A phenylalanine on a helix of this molluscan carbonic anhydrase was the landmark of the site, with threonine, valine and glutamate close by and loops bearing prolines and aromatic residues beyond.

The target sequence: MAKRKARSNENGGRDPKSRRGVVSPEEIKPKTTDMHWGYDKENGPQTWGHHYPEANGPRQSPIDIDPSSAKFDVILANNPLVINYQTEHNLNVENNGHSYKADIKEESTISGGPLGSSKYKLVQFHFHWGRDDKCGSEHTLKGKMYPGELHLVHYNAEKYKSFTEAVTQPDGLAVIGVFLKVGTIDHEGFKVLSDNASKVKCKAFKTETGLDLNPNNLLPENVTNYWTYEGSLTTPPCCESVQWIVLKDPISVSPEQIRALRNLCCDENGSKRIIENFRPPLPLGERELRSSFQL

The starting design, a 74-residue minibinder: GDSESDFGLTPEEKEILRRVIAHFGPQIEEALEEDNPELVRKFRNGELTDEEEDEFLYAVSQLLAELGDISSFF

A model of the two together, with the target as the first chain:
């Protein structure tokens, strides 16, 4: 029974109240106040630290990437990323009310670069976007926002037996970030995602696409040029557990493809779109930003 | 399994679950509230006995097994 997993009712007017007028018979009062984080003024990024103290930490993500401030690291250049992604058969996609994500079942891994010889295992990928093409990415380049950003989420399978064990560890996760720009033609690898987004319009909807996807097909041709730094998850609980690898080159999607993301809804009845779901940049602070390439 | 006080969780598994609860607390409370309201209330108020803590950890372990893993929260 999938009822409750999707609707976290309650809060002064988020999803739950009089939602649909079709009543869940029980009025549920939030016991821990308004725990429904989101991207609205009332529950957005500026409020997350109230319930999720790591959001106020010293190694938060995303950041503004200033390429002139990045330190070229010849070790990264001499030891490139090794990406070993497997084809996902019958890809599963989901709207979790915050993003559009795909769960990974095959053993896909990365190593190399900032990860050294440690093997990190892909567990899911998801997207961030904005209301139009002027915003949407989480990382920015010298203040420039891309229309969107893909996150491929991996855990340190060399040290930890599961994502659950790894997610709170300072060396637990690695996330590859890929900027989305908008061009004129469809991105071939993105088609399975954009064509199936309407099947999961509402929160908690999941579908099997009936189609295969190799996550390599979502990467730019050049994966050797990137910036890397130690950061966090960009959504609550904002665990400071992520080695970020932000690829320099974007992928290009069509206007129709990114619009498919903007049509997704954050609620169970389709009344409110997720028109932007990005966290603004946080200070780099004392952290080192490295590049795998020279300017 | 056989120990009612630990519900079949090893000490290592309990430690992992405690760490996850410390970070994902609000999402876990919300997910468990409907089916485990009294355990959630006691957890929130710091009123769990040692055995009830093990029961709470077990409930969390069952939730994660149902979801596949904690990455389902983001």
């Amino acid at each position: 029974m999938a009822k409750r997993k999707a609707r976290s009712n309650e809060n002064g007017g988020r999803d739950p109240k009089s939602r649909r007028g079709v009543v869940s018979p029980e009025e549920i009062k939030p016991k821990t106040t308004d725990m429904h984080w989101g991207y609205d003024k009332e529950n957005g990024p500026q409020t997350w630290g109230h319930h999720y103290p790591e959001a106020n930490g010293p190694r938060q993500s995303p950041i503004d990437i200033d390429p002139s401030s990045a330190k070229f690291d010849v070790i990264l250049a001499n030891n490139p990323l090794v990406i070993n992604y497997q084809t996902e058969h019958n890809l599963n996609v989901e709207n979790n009310g915050h993003s559009y994500k795909a769960d990974i079942k095959e053993e896909s891994t990365i190593s190399g670069g900032p990860l050294g010889s440690s093997k990190y295992k892909l567990v899911q990928f998801h997207f961030h976007w904005g209301r139009d093409d002027k915003c949407g990415s989480e990382h920015t380049l010298k203040g420039k926002m891309y229309p969107g950003e893909l996150h491929l989420v991996h855990y340190n399978a060399e040290k930890y037996k599961s994502f659950t064990e790894a997610v709170t560890q300072p060396d637990g996760l690695a996330v590859i970030g890929v900027f989305l720009k908008v061009g004129t033609i469809d991105h071939e690898g993105f088609k399975v995602l954009s064509d199936n987004a309407s099947k999961v319009k509402c929160k908690a909807f999941k579908t099997e696409t009936g189609l295969d996807l190799n996550p390599n097909n979502l990467l730019p041709e050049n994966v050797t040029n990137y910036w890397t730094y130690e950061g966090s998850l960009t959504t609550p609980p904002c665990c400071e557990s992520v080695q970020w690898i932000v690829l320099k080159d974007p992928i290009s999607v069509s206007p129709e493809q990114i619009r498919a993301l903007r049509n997704l809804c954050c609620d169970e009845n389709g009344s409110k779109r997720i028109i932007e779901n990005f966290r603004p940049p946080l200070p780099l602070g004392e952290r080192e930003l490295r590049s795998s390439f020279q300017l | 399994g056989d120990s009612e006080s630990d519900f079949g969780l090893t000490p290592e598994e309990k430690e992992i679950l405690r760490r996850v609860i410390a970070h994902f607390g609000p999402q876990i409370e919300e997910a468990l509230e409907e089916d485990n309201p009294e355990l959630v209330r006691k957890f929130r108020n710091g009123e769990l006995t040692d055995e009830e803590e093990d029961e709470f950890l077990y409930a969390v372990s069952q939730l994660l097994a149902e979801l596949g893993d904690i990455s389902s929260f983001f």

Every structure and every verdict on binding here came from computation, not from experiment.

In the starting model, the binder's first helix ran across the target from Thr164 and Glu165, past Val167 and Pro237, to Tyr52 and His36. Its C-terminal loop gathered around the landmark, the target's Phe163.

The first variant, L64Y in the binder's third helix, was predicted to be strongly deleterious. Leu64 had only grazed the target's Thr164, and with tyrosine there the binder could not be placed reliably. The larger ring may not have fitted, but so faint a contact explained little.

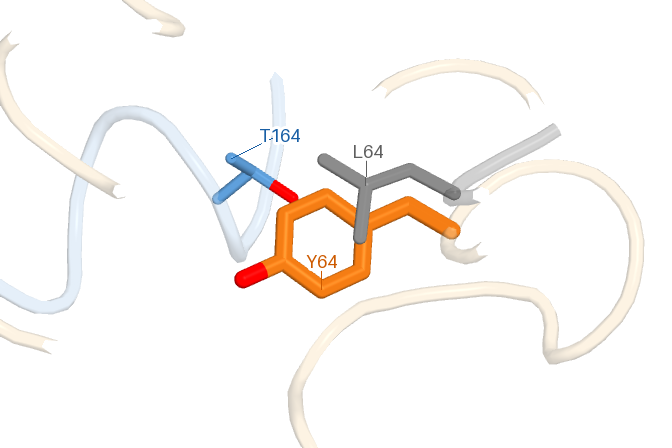
L64Y beside the target's Thr164, with the old side chain in gray, the new one in orange and the target in blue. Dashes in these pictures mark polar contacts in a single prediction; some don't hold up in repeat predictions, and the text doesn't count them.

Q27M and E33Q, both in the first helix, were together predicted to be beneficial, and this variant became the incumbent. The binder's Gln27 had hydrogen-bonded to the target's Tyr52 and to the backbone of Pro236. In a shifted pose, methionine gave up those bonds and lay against Trp37, Tyr52 and Pro236, a cluster of rings suited to a flexible nonpolar chain. Binder residue 33 made no lasting contact either way, so Met27 was the likelier contributor, though it was not tested alone.

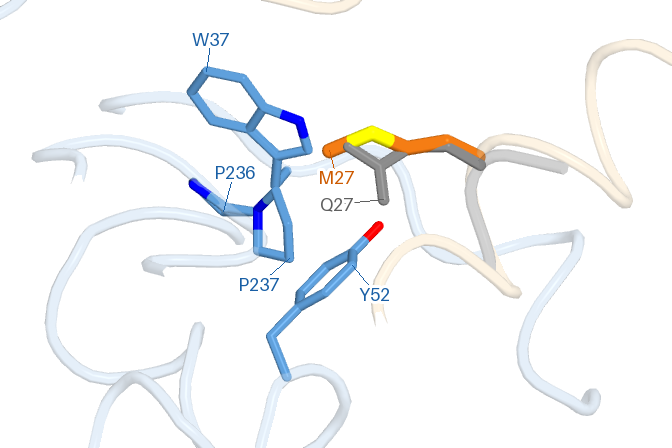
Q27M with the target's Trp37, Tyr52, Pro236 and Pro237.

Trimming the binder's C-terminal loop with I70V was predicted to be neutral. Valine reached the same target residues as isoleucine, Phe163, Thr164 and Val167, although the pose moved and the binder's Glu30 stopped resting on the target's His36. The extra carbon seemed dispensable, and the incumbent stayed.

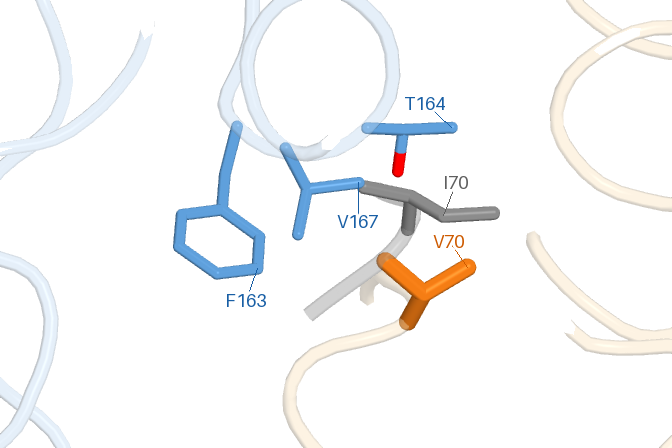
I70V with the target's Phe163, Thr164 and Val167.

For H23W, in the first helix, the prediction was strongly deleterious. The binder's His23 had hydrogen-bonded to the target's Glu54 while leaning on Thr168 and Cys239, whereas the tryptophan variant yielded no trustworthy complex. An indole was probably too bulky for that space.

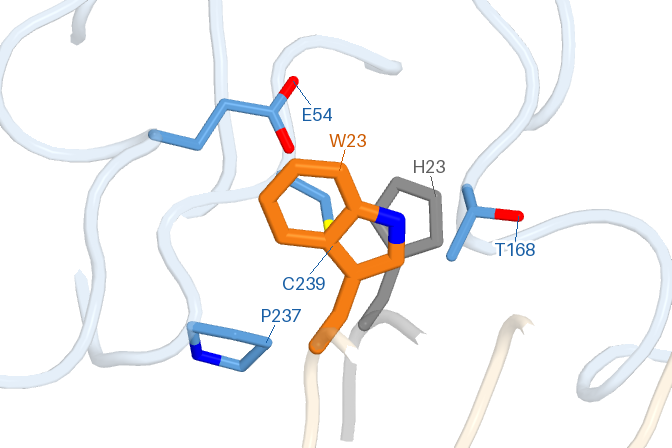
H23W with the target's Glu54, Thr168, Pro237 and Cys239.

The pair M27L and D35N was predicted to be neutral and was not kept. As the pose shifted, the binder's Leu27 held on to the target's Tyr52 but lost Trp37 and Pro236, while Asn35, further along the first helix, lost the aspartate's glancing contact with the target's Met1. Nonpolar contact with Tyr52 may therefore have mattered more than methionine's longer reach.

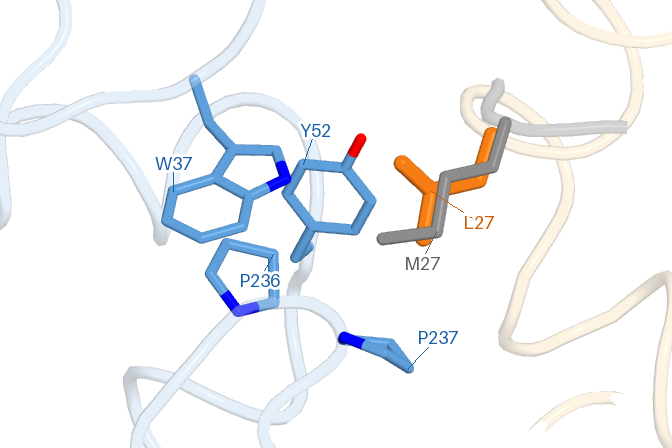
M27L with the target's Trp37, Tyr52, Pro236 and Pro237.

S71Y, in the C-terminal loop, was predicted to be highly deleterious. The binder's Ser71 had sat against the target's Phe163, its backbone hydrogen-bonded to Lys101. Tyrosine kept Phe163 and reached the target's Asp103, Val123 and Gln124, but the backbone bond disappeared, as did the packing of the binder's Glu30 on the target's His36. Making room for the ring apparently displaced the binder at a cost the new contacts could not repay.

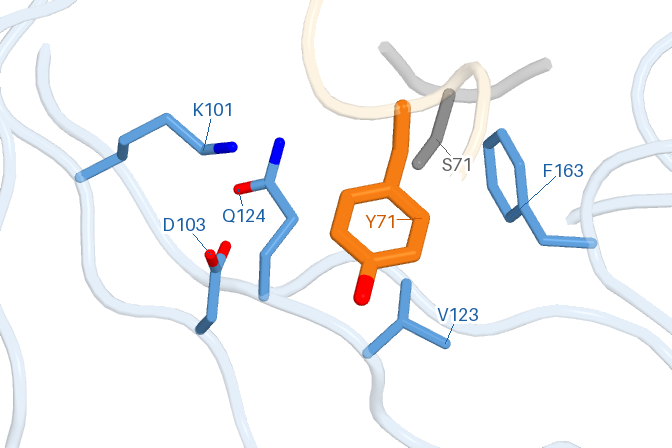
S71Y with the target's Lys101, Asp103, Val123, Gln124 and Phe163.

Combining E34H with I70S gave a neutral prediction, leaving the incumbent in place. Binder residue 34, in the first helix, had no stable partner before or after. Ser70 lost the target's Val167 but stayed against Phe163 and Thr164, hydrogen-bonding to the threonine through both side chain and backbone, and in the shifted pose the binder's Phe74 picked up the target's Val153. These gains plausibly offset the lost nonpolar surface.

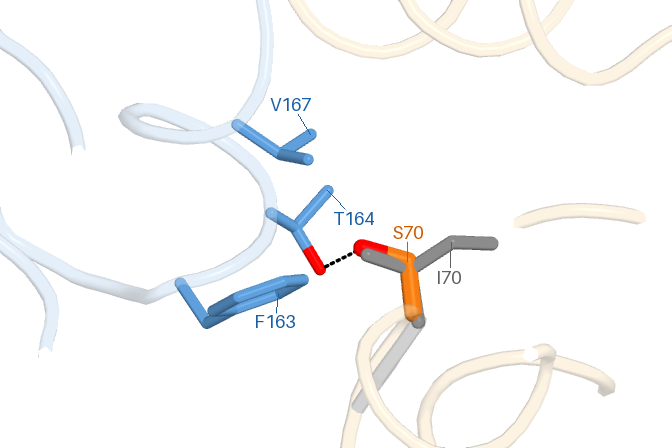
I70S with the target's Phe163, Thr164 and Val167.

E34L with L63D was predicted to be deleterious. Neither binder position engaged the target steadily in either form, so the contacts did not explain the result, although the pose moved. A charge replacing leucine in the third helix might have unsettled the binder's own fold, but the two edits could not be separated.

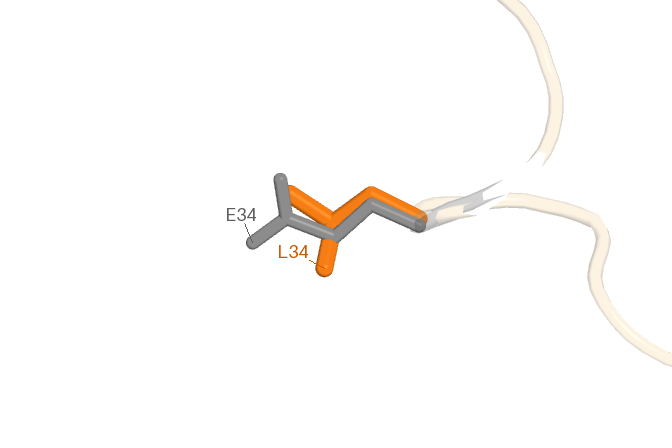
E34L, with the old binder laid onto the new pose and no target residue near enough to draw.

Adding a hydroxyl to the first helix through F24Y was predicted to be strongly deleterious. Like the binder's Phe24, tyrosine lay on the target's Val167 and Pro237, but the pose changed and the binder's Ile16 came away from the target's Thr164. This nonpolar patch probably offered the hydroxyl neither room nor a good partner, and the disturbance carried along the helix.

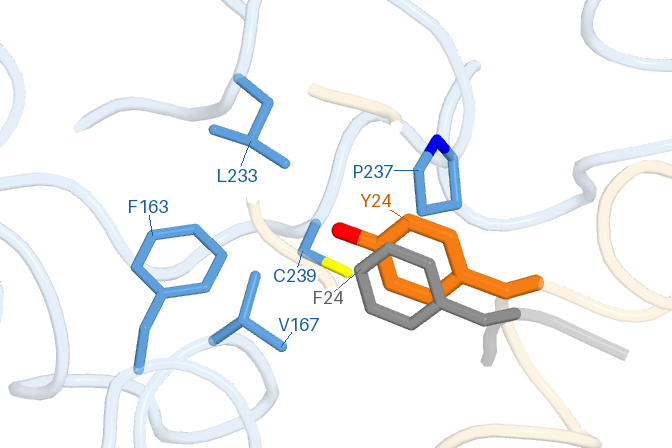
F24Y with the target's Phe163, Val167, Leu233, Pro237 and Cys239.

The variant carrying H23A and S72A was predicted to be beneficial and took over as the incumbent. The binder's Ala23 gave up histidine's hydrogen bond to the target's Glu54 and only brushed Tyr52, Thr168, Pro237 and Cys239. In the binder's loop, Ser72 had skimmed the target's Asn96 and Lys101, and alanine skimmed only Lys101. Such light contacts did not account for the gain. Less bulk at position 23 may have let the helix settle into its new pose, which would agree with the tryptophan result, but neither edit was isolated.

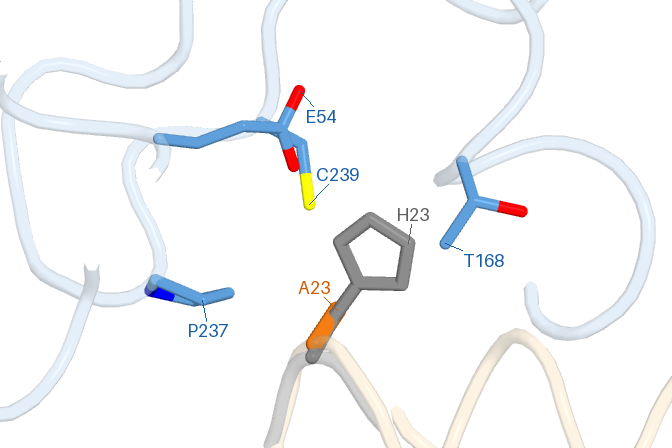
H23A with the target's Glu54, Thr168, Pro237 and Cys239.

On that background, F24H with E30G was predicted to be severely deleterious. The binder's Phe24 had covered the target's Val167 and Pro237, and its Glu30 had touched and hydrogen-bonded to the target's His36. After the edits, no dependable arrangement emerged. A polar ring on a nonpolar patch, the loss of the His36 bond or a helix loosened by glycine could each have contributed.

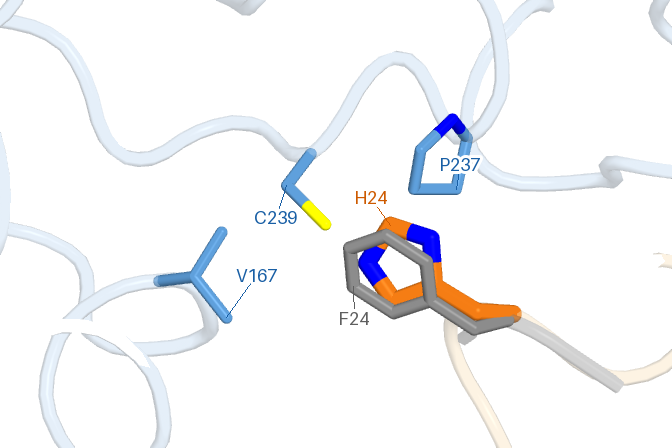
F24H, laid onto the earlier design's pose, with the target's Val167, Pro237 and Cys239.

I16K and F24K together also drew a strongly deleterious prediction. The binder's Ile16 had rested on the target's Thr164 and Glu165, two helical turns from where Phe24 met Val167 and Pro237, and with both lysines the binder found no convincing seat. Burying a charge at position 24 would likely be costly. I16K may have shared the blame, but every variant that made residue 24 more polar had fared badly.

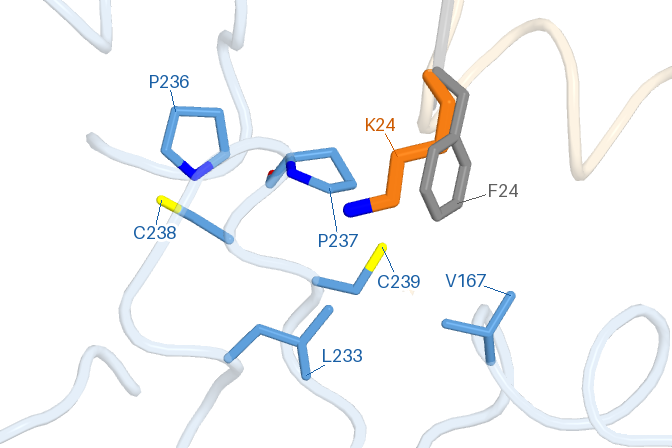
F24K, laid onto the earlier design's pose, with the target's Val167, Leu233 and Pro236 through Cys239.

At the binder's C-terminus, F74I was predicted to be beneficial and was carried into the incumbent. Phe74 had lain against the target's Phe163 and Leu233, with backbone hydrogen bonds to Lys101 and Gln124. Isoleucine preserved all of this except the bond to Gln124. No new contact explained the gain, though a compact branched chain may have fitted that nonpolar corner more comfortably than a ring.

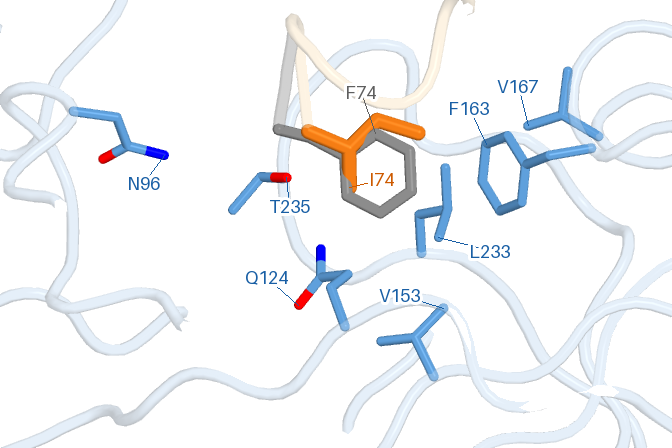
F74I with target residues including Gln124, Val153, Phe163 and Leu233.

F43Y, in the binder's second helix, was predicted to be neutral and was not adopted. The pose shifted, but neither ring made persistent contact with the target, which presumably explained why a hydroxyl was tolerated here and not at position 24.

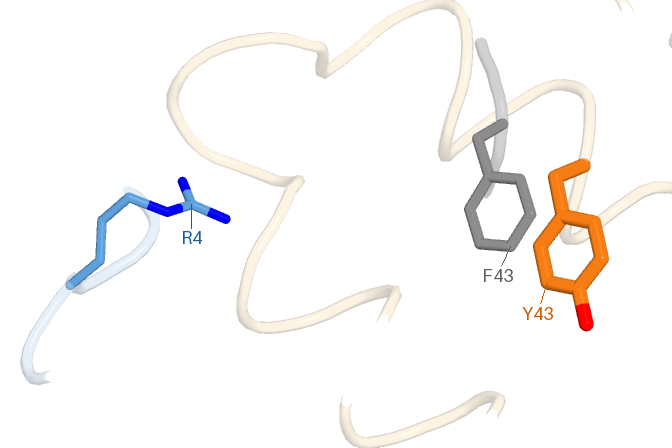
F43Y with the target's Arg4.

The first-helix edits I16N and R19Y were jointly predicted to be deleterious. In a shifted pose, the binder's Asn16 still met the target's Glu165 but no longer Thr164. The binder's Arg19 had lightly touched the target's Thr168 and Gln169, and tyrosine grazed only Thr168. Losing isoleucine's cover over Thr164 seemed the likelier cause, although R19Y could not be excluded.

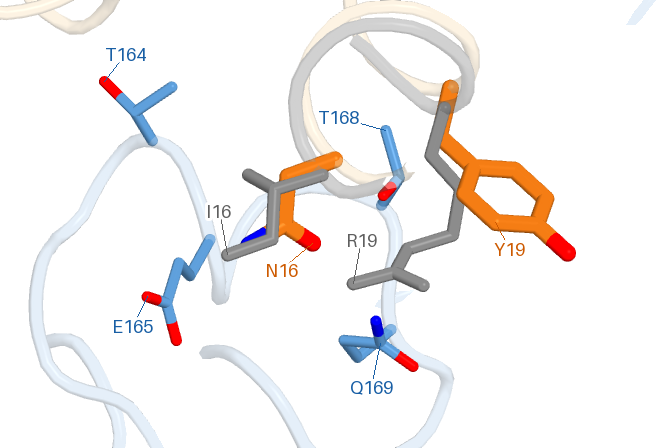
I16N and R19Y with the target's Thr164, Glu165, Thr168 and Gln169.

The best design overall thus carried H23A, Q27M, E33Q, S72A and F74I. Together these edits were predicted to be strongly beneficial relative to the start, and the interface was modelled with confidence.

Its sequence: GDSESDFGLTPEEKEILRRVIAAFGPMIEEALQEDNPELVRKFRNGELTDEEEDEFLYAVSQLLAELGDISAFI

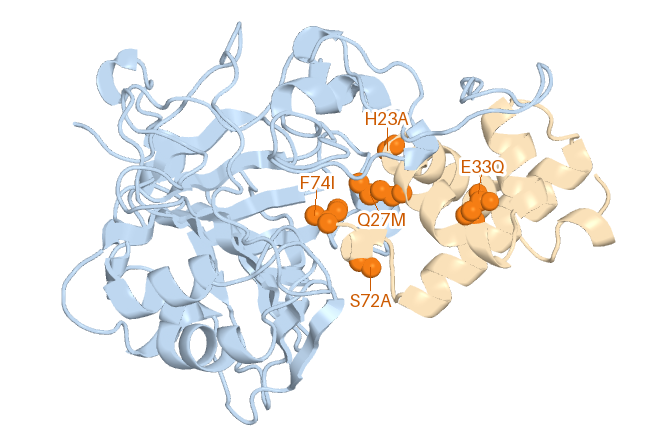
The whole final complex, with the target in pale blue, the binder in pale orange and the side chains that differ from the start as orange spheres.

Against this target, the predictions favored a largely nonpolar helix face working with a closely fitted loop. On the binder's helix, that meant Ile16 and Val20 over the target's Thr164, phenylalanine at 24 on Val167 and Pro237, and Pro26 with methionine or leucine at 27 against Tyr52. A small residue at 23 was also favored, on the evidence of a paired edit. In the binder's loop, positions 70, 71 and 74 surrounded the target's Phe163. Position 70 accepted isoleucine, valine or, in a paired edit, serine, while serine at 71 and isoleucine at 74 were preferred, both with backbones bonded to the target's Lys101. The predictions argued against large aromatic residues at binder positions 23, 64 and 71, against added polarity or charge at 24 and, less certainly, against polar residues at 16 or an acid at 63.